# Redesigning a nanobody against a CENP-V/GFA domain-containing protein

Our target was a CENP-V/GFA domain-containing protein from Pseudomonadota.

Target sequence: MEGRCTCGEIRYRLTAAPLFVHCCHCTWCQRETGSAFALNALIETAHVEILSGRPETVATPSASGKGQNIARCPACRVALFSHYAGAGHRMAFVRVGTLDDPAACPPDIHIFTTTKQPWVTLDGRVPVMPDYYRRSEHWPAESLTRFQALRAAPA

Starting nanobody, numbered sequentially along the chain: EVQLVESGGGLVQPGGSLRLSCAASGRIASDTDMAWYRQAPGKGRELVAGIYGGRMTHYADSVKGRFTISRDNAKNTLYLQMNSLRPEDTAVYYCAAAGDDDIVIPGREEDDYAYWGQGTLVTVSS

Predicted starting complex, target first:
Amino acid sequence: MEGRCTCGEIRYRLTAAPLFVHCCHCTWCQRETGSAFALNALIETAHVEILSGRPETVATPSASGKGQNIARCPACRVALFSHYAGAGHRMAFVRVGTLDDPAACPPDIHIFTTTKQPWVTLDGRVPVMPDYYRRSEHWPAESLTRFQALRAAPA
Amino acid sequence: EVQLVESGGGLVQPGGSLRLSCAASGRIASDTDMAWYRQAPGKGRELVAGIYGGRMTHYADSVKGRFTISRDNAKNTLYLQMNSLRPEDTAVYYCAAAGDDDIVIPGREEDDYAYWGQGTLVTVSS
Repeated sequence: MEGRCTCGEIRYRLTAAPLFVHCCHCTWCQRETGSAFALNALIETAHVEILSGRPETVATPSASGKGQNIARCPACRVALFSHYAGAGHRMAFVRVGTLDDPAACPPDIHIFTTTKQPWVTLDGRVPVMPDYYRRSEHWPAESLTRFQALRAAPA
Repeated sequence: EVQLVESGGGLVQPGGSLRLSCAASGRIASDTDMAWYRQAPGKGRELVAGIYGGRMTHYADSVKGRFTISRDNAKNTLYLQMNSLRPEDTAVYYCAAAGDDDIVIPGREEDDYAYWGQGTLVTVSS
């Protein structure tokens, strides 16, 4: 599946299915996106292929205090994906809204719903977590295997 | 190298309270993920409470509303305040801390933690 920024200067491709899709309702995600939540597809960075253009990395404060590196279009400034770990960038949080077909990546889970905007209605088709969750309880077996391989790789 | 040392365990009556401490030596960032786990006799080790990114907390359903996780970064110490203790809270309690990972660990599990303390025994008995 492919994606782009608004102006089209940056195009990218996901070369594998996402590991898991987060809909995060925390207030940090609301501020960072200017929206009711952030919808991120979690995927190994090696599976995010830049097809054209060169995203600009913007260091941004994060809830963890370690910061996040947001890859943005240098022209239109749309955020495409983030990395939350310090110097390591092995897992990407891809903004689902920048995919050519965002409907292909519905949320697998809603997290931090204690701060969900009250006008957002959830249909109950996927787990709704007041705070966080345990991946062994929710991730598909294939995604758990891929994540274990990612953790085992040298930095 | 990080070493974690738990303290504050002991014998307490049902309904009582205890405060566990986990003193960390070595370098731990103020936003390091940390957690309390416990292991009852004959049972597997289970999550009690976690503090993620230095401020986001999670509690097992069995302790929610009774236990509070917190940390004092100046003292490099993690705490677990345990109130309204029950006999089923009897276990060895372990402190855990994440390593210096270069990836974010979504939905942290037991095997995501690099450092573990030796444990402190809590016995809830009349």

All the structures and effects we will discuss came from computation, and none was measured at the bench.

## D111W

We begin in the binder's CDR3 with D111W, which lowered predicted affinity. Asp111 had only grazed the target's Arg135 and Arg151, yet with tryptophan the binder could not be placed reliably. Perhaps a negative charge suited those arginines better than a bulky ring. The starting design remained the running best.

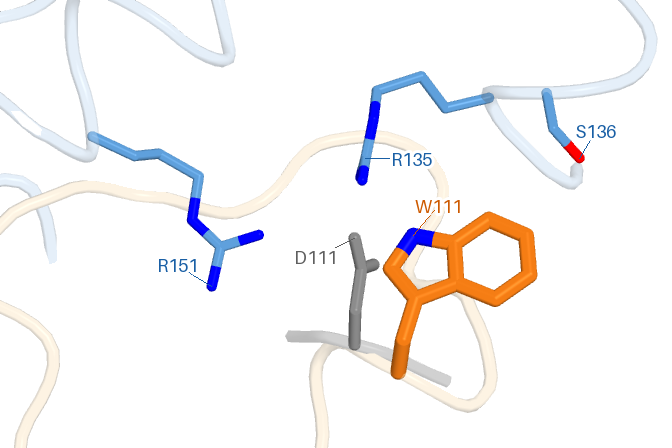
D111W near target Arg135, Ser136 and Arg151, with the old side chain gray, the new one orange and target residues blue. In every panel, a dashed line is a polar contact in that particular model; the text follows the consensus of the predictions, so the two can differ.

## G107W, E109Q and D111E

The CDR3 changes G107W, E109Q and D111E were together predicted to be damaging. Binder Gly107 had made backbone hydrogen bonds to target Tyr132 and Arg135, while binder Glu109 had formed a salt bridge with target Arg134. The variant had no dependable pose, so we cannot say which interaction suffered.

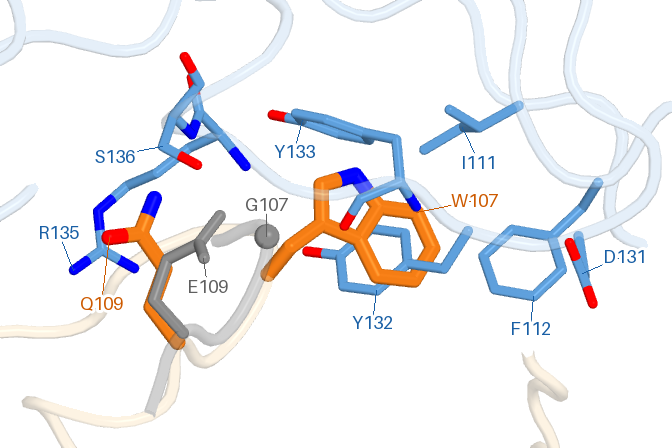
E109Q and G107W, laid onto the earlier pose near target Tyr132, Tyr133, Arg135 and Ser136.

## D31T and E109M

Pairing D31T in CDR1 with E109M in CDR3 was predicted to be neutral, and the running best stood. Binder position 31 shifted its packing from target Lys66 to Gly65. Met109 still lay against target Arg135 and Ser136, but lacked glutamate's hydrogen bonds and salt bridge. The contacts do not explain why those losses cost so little.

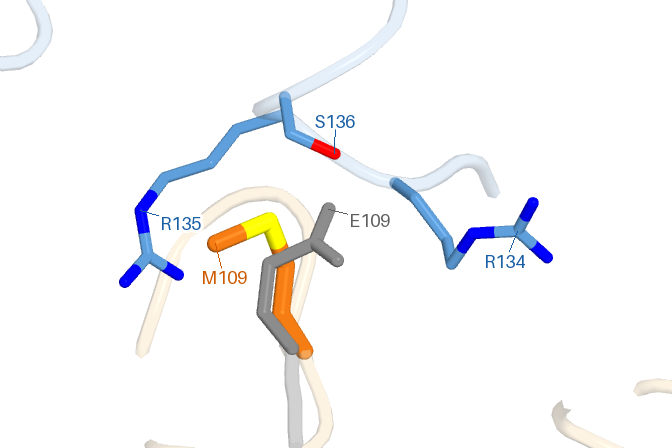
E109M beside target Arg134, Arg135 and Ser136.

## G107S and E109W

With G107S and E109W, the modelled interface deteriorated. Both original residues had hydrogen-bonded to the target around Arg135, and no trustworthy pose emerged once they were replaced. Added bulk or lost glycine flexibility may have disturbed CDR3, but we cannot separate the two changes.

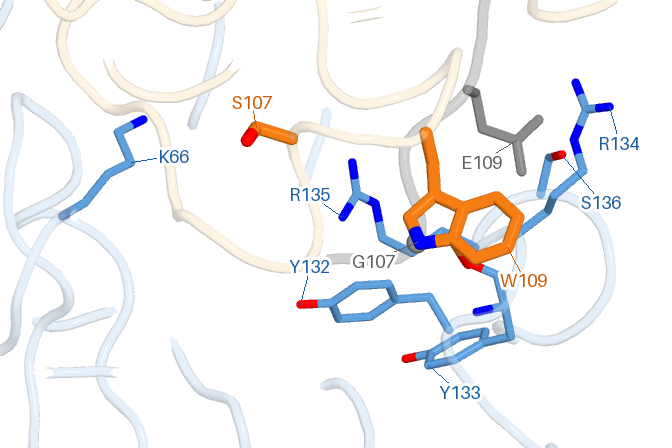
E109W and G107S with target Lys66 and the stretch from Tyr132 to Ser136.

## R55E, G107A and D112L

Combining R55E in CDR2 with G107A and D112L in CDR3 was predicted to be deleterious. Binder Arg55 had rested against target Trp28 and Ala63, and binder Asp112 had formed salt bridges with target Arg135 and Arg151. Leucine cannot make such bridges, which is one plausible cause, although the new pose was too uncertain to tell.

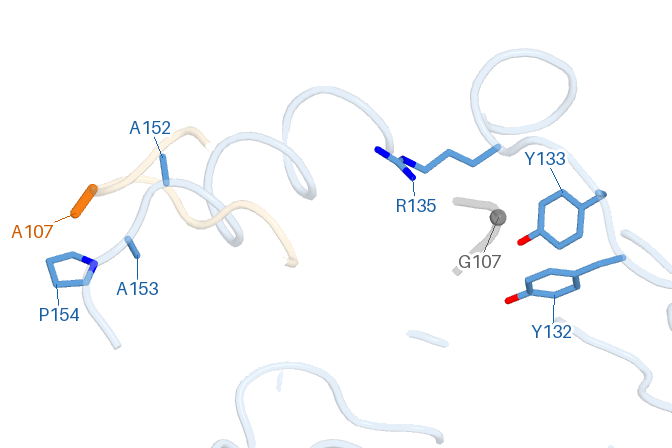
G107A, laid onto the earlier pose near target Tyr132, Tyr133 and Arg135.

## D100E and P106I

The CDR3 changes D100E and P106I raised predicted affinity, and this variant replaced the starting design as the running best. Position 100 made no lasting target contact before or after. Binder Pro106 had packed against target Leu42, Met91, Trp139 and Phe147, whereas Ile106 met target His22 and Phe112. Removing proline's backbone constraint may have let the loop settle differently, though this variant alone cannot assign the credit.

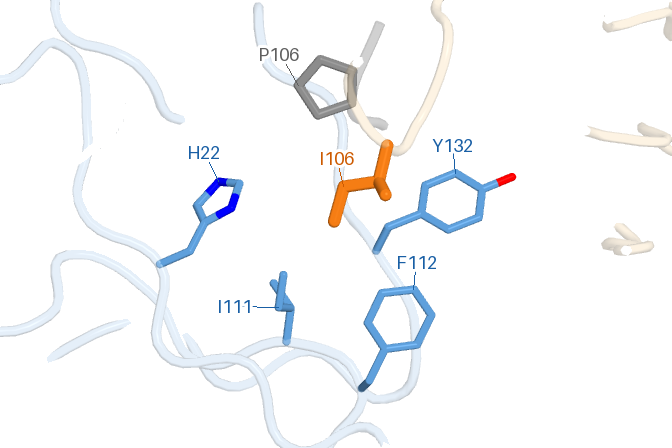
P106I, with the old binder laid onto the new pose, near target His22, Ile111, Phe112 and Tyr132.

## E109D

Next came E109D, which was predicted to be beneficial and was carried forward. Like glutamate, the binder's Asp109 formed a salt bridge with target Arg134 and hydrogen-bonded to Ser136 and the Arg135 backbone. It also gained a salt bridge with that arginine, while binder Gly107 picked up a backbone hydrogen bond to it. The shorter side chain probably positioned the same charge more favorably along this basic stretch.

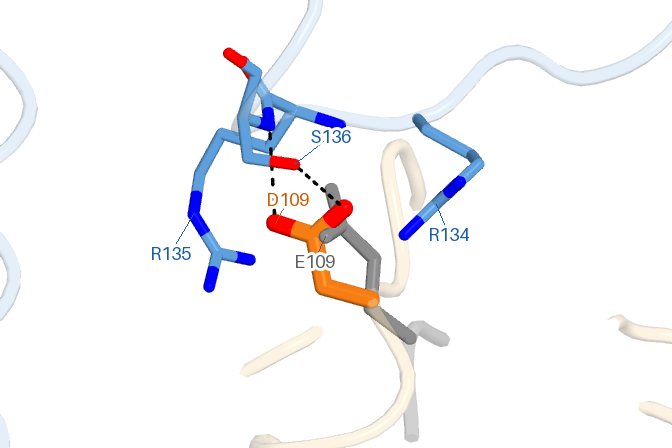
E109D beside target Arg134, Arg135 and Ser136.

## I106P

Restoring proline with I106P made predicted affinity far lower, so isoleucine stayed. The binder residue left target Phe112 and Tyr132 for its old partners, Leu42, Met91, Trp139 and Phe147. Meanwhile, binder Val104 and Ile105 lost their packing against target Phe147 and Tyr84, respectively. Notice that proline's own contacts were extensive. Its rigidity may have exacted a price from the rest of the loop.

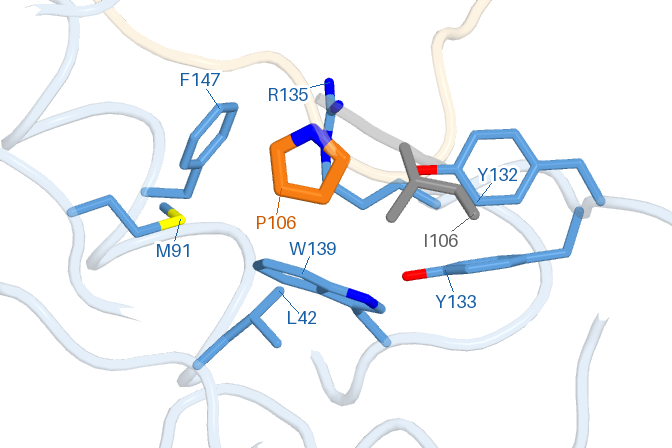
I106P among target Leu42, Met91, Tyr132, Trp139 and Phe147.

## R108A

The modelled interface deteriorated with R108A in CDR3, and the change was dropped. Binder Arg108 had sat near the like charge of target Lys66, so you might have expected relief. Ala108 did touch target Arg134, but contacts shifted along the loop, and binder Val104 and Ile105 again lost target Phe147 and Tyr84. Arginine may have helped maintain the loop's shape.

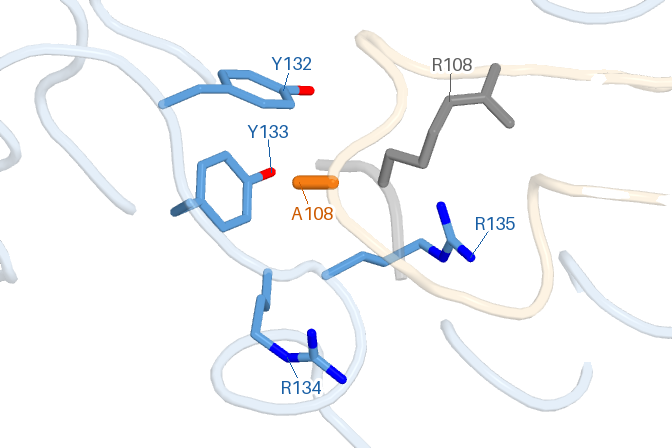
R108A alongside target Tyr132, Tyr133, Arg134 and Arg135.

## G54L

Over in CDR2, G54L was predicted to be advantageous and joined the running best. Glycine had only brushed target Ser64. Leu54 made a backbone-to-backbone hydrogen bond with that serine and leaned against target Gly65. A side chain here may have steadied CDR2 against this target loop, although contacts also shifted at binder Arg55 and Ile106.

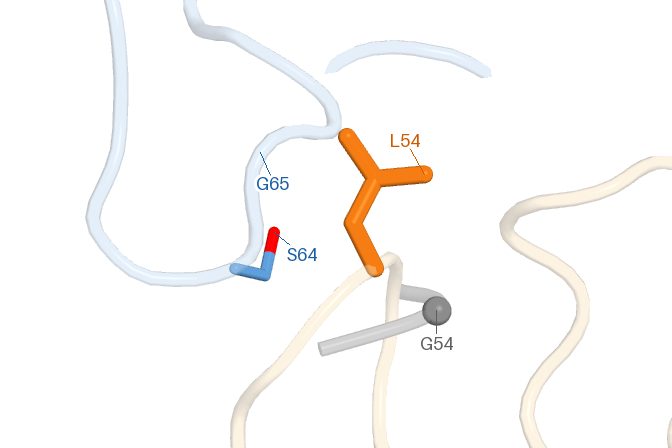
G54L next to target Ser64 and Gly65.

## L54F

Enlarging the same residue with L54F gave lower predicted affinity, so leucine was retained. Phenylalanine preserved both the hydrogen bond to target Ser64 and the packing against Gly65, and binder Arg55 even gained contact with target Trp28. These contacts leave the preference for leucine unexplained.

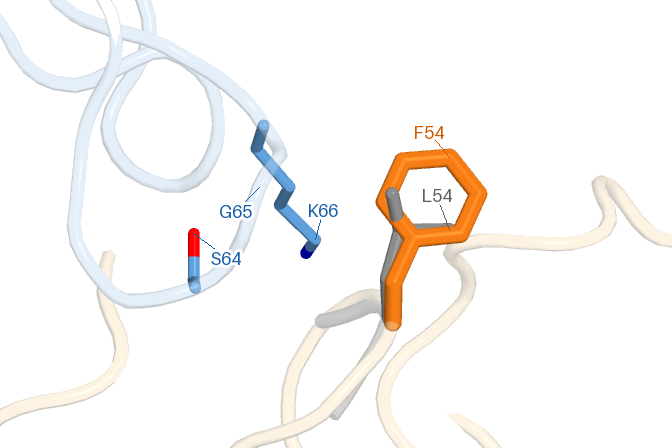
L54F next to target Ser64, Gly65 and Lys66.

## R55S, D102G and D109T

A variant carrying R55S in CDR2 with D102G and D109T in CDR3 was predicted to be severely damaging and was set aside. Binder Arg55 had hydrogen-bonded to the target backbone at Ser62 and Ala63, while binder Asp102 had scarcely reached target Ala87. Binder Asp109 had supplied hydrogen bonds and a salt bridge to target Arg135. Losing these polar interactions could have mattered, but no reliable pose was found and no single change can be blamed.

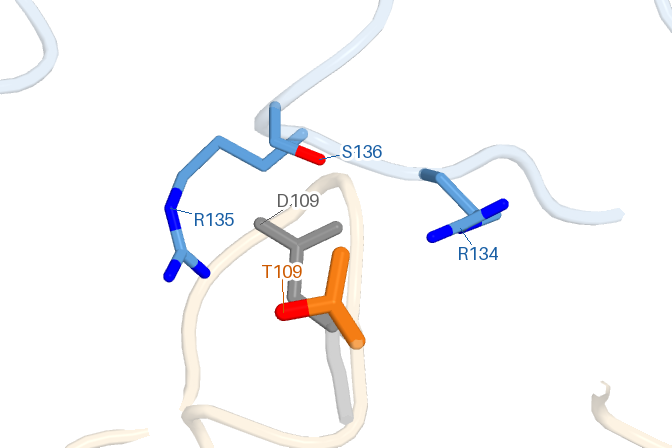
D109T, laid onto the earlier pose beside target Arg134, Arg135 and Ser136.

## R55N, G99K and I106N

With R55N in CDR2 and G99K and I106N in CDR3, the modelled interface improved, and all three entered the running best. Asn55 gave up arginine's hydrogen bonds to the target backbone, and position 99 still had no stable target contact. Binder Ile106 had by now been packing against target His22, Ile111 and Tyr133. Asn106 instead lay against target Tyr132 and hydrogen-bonded to the Tyr133 backbone.

Elsewhere, target Arg151 gained a salt bridge from binder Asp102 and a hydrogen bond from the binder's Ile103 backbone, while binder His58 let go of target Asp131. An amide at position 106 plausibly suited the nearby target backbone, but the gain belonged to the combination.

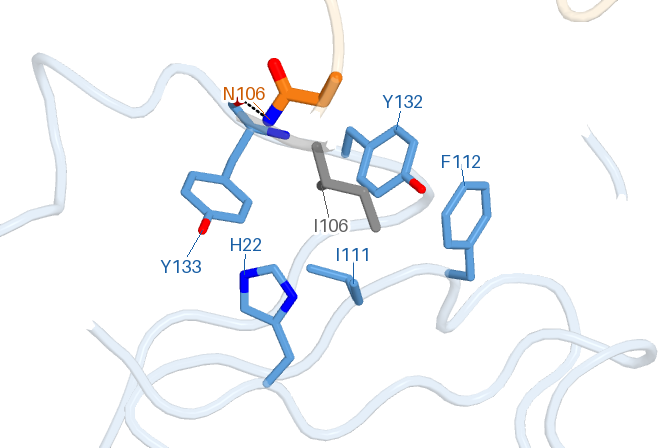
I106N among target His22, Ile111, Phe112, Tyr132 and Tyr133.

## D33G and I103W

Predicted affinity was much lower with D33G in CDR1 and I103W in CDR3, and neither was kept. Glycine removed the salt bridge between binder Asp33 and target Lys66. Trp103 retained isoleucine's contacts with target Arg90, Leu150 and Arg151, but exchanged Ala87 and Phe147 for Gly88. The missing charge pair, a poorly fitting ring or both could have been responsible.

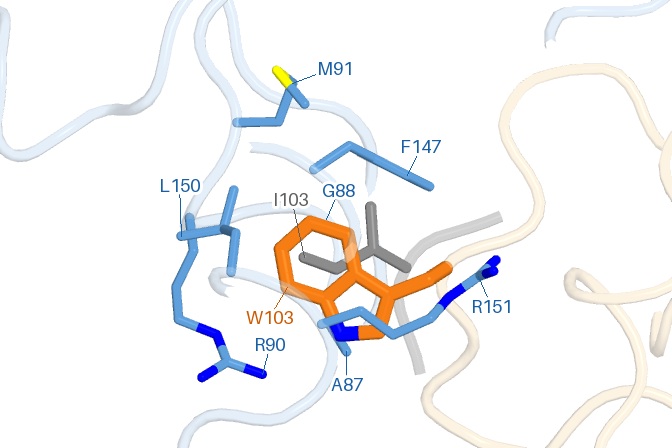
I103W among target Ala87, Gly88, Arg90, Phe147, Leu150 and Arg151.

## I103G

On its own, I103G was predicted to be strongly deleterious. Isoleucine had nestled among target Ala87, Arg90, Phe147, Leu150 and Arg151, whereas glycine offered only a backbone hydrogen bond to target Gly86. Binder Asp102 also lost its salt bridge, and binder Asn106 its hydrogen bond. We can infer that the hydrophobic side chain helped anchor CDR3.

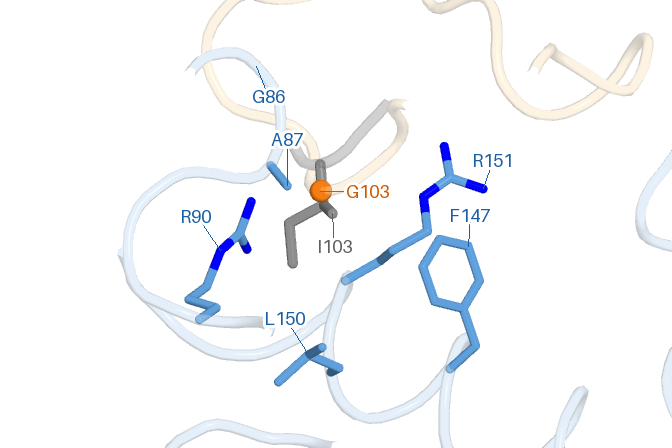
I103G among target Gly86, Ala87, Arg90, Phe147, Leu150 and Arg151.

## G54L, R55N, G99K, D100E, P106N and E109D together

The best design overall carried these six changes from the start. Its predicted affinity was far higher than the starting nanobody's, and its interface was modelled with confidence.

Final sequence: EVQLVESGGGLVQPGGSLRLSCAASGRIASDTDMAWYRQAPGKGRELVAGIYGLNMTHYADSVKGRFTISRDNAKNTLYLQMNSLRPEDTAVYYCAAAKEDDIVINGRDEDDYAYWGQGTLVTVSS

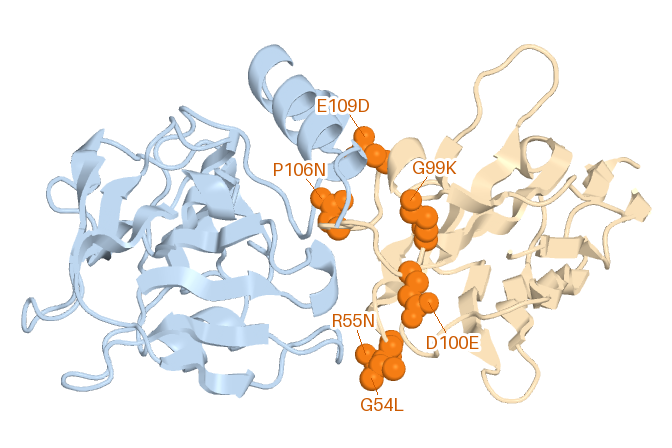
The final complex, with the target pale blue, the binder pale orange and the side chains that differ from the start as orange spheres.

So what did this target want from a binder? The predictions favored a CDR3 with hydrophobic anchors and acidic residues around them. Binder Ile103 sat against the target helices bearing Ala87 and Leu150, and binder Ile105 against target Leu42, Met91 and Phe147. The binder's Asp102, Asp111 and Asp112 paired with target Arg151, the latter two also with Arg135. Aspartate was preferred over glutamate at binder position 109, and arginine over alanine at 108, where it ultimately paired with target Asp131. Position 106 did well with isoleucine or, alongside other changes, asparagine. Outside CDR3, the models favored Leu54 against target Ser64 and Gly65, and retained Asp33 opposite target Lys66.

The predictions argued against proline at binder position 106, glycine at 103, phenylalanine at 54 and tryptophan at 111. Replacing Gly107 or putting tryptophan at 103 also looked risky, although those changes were only ever seen in combination with others.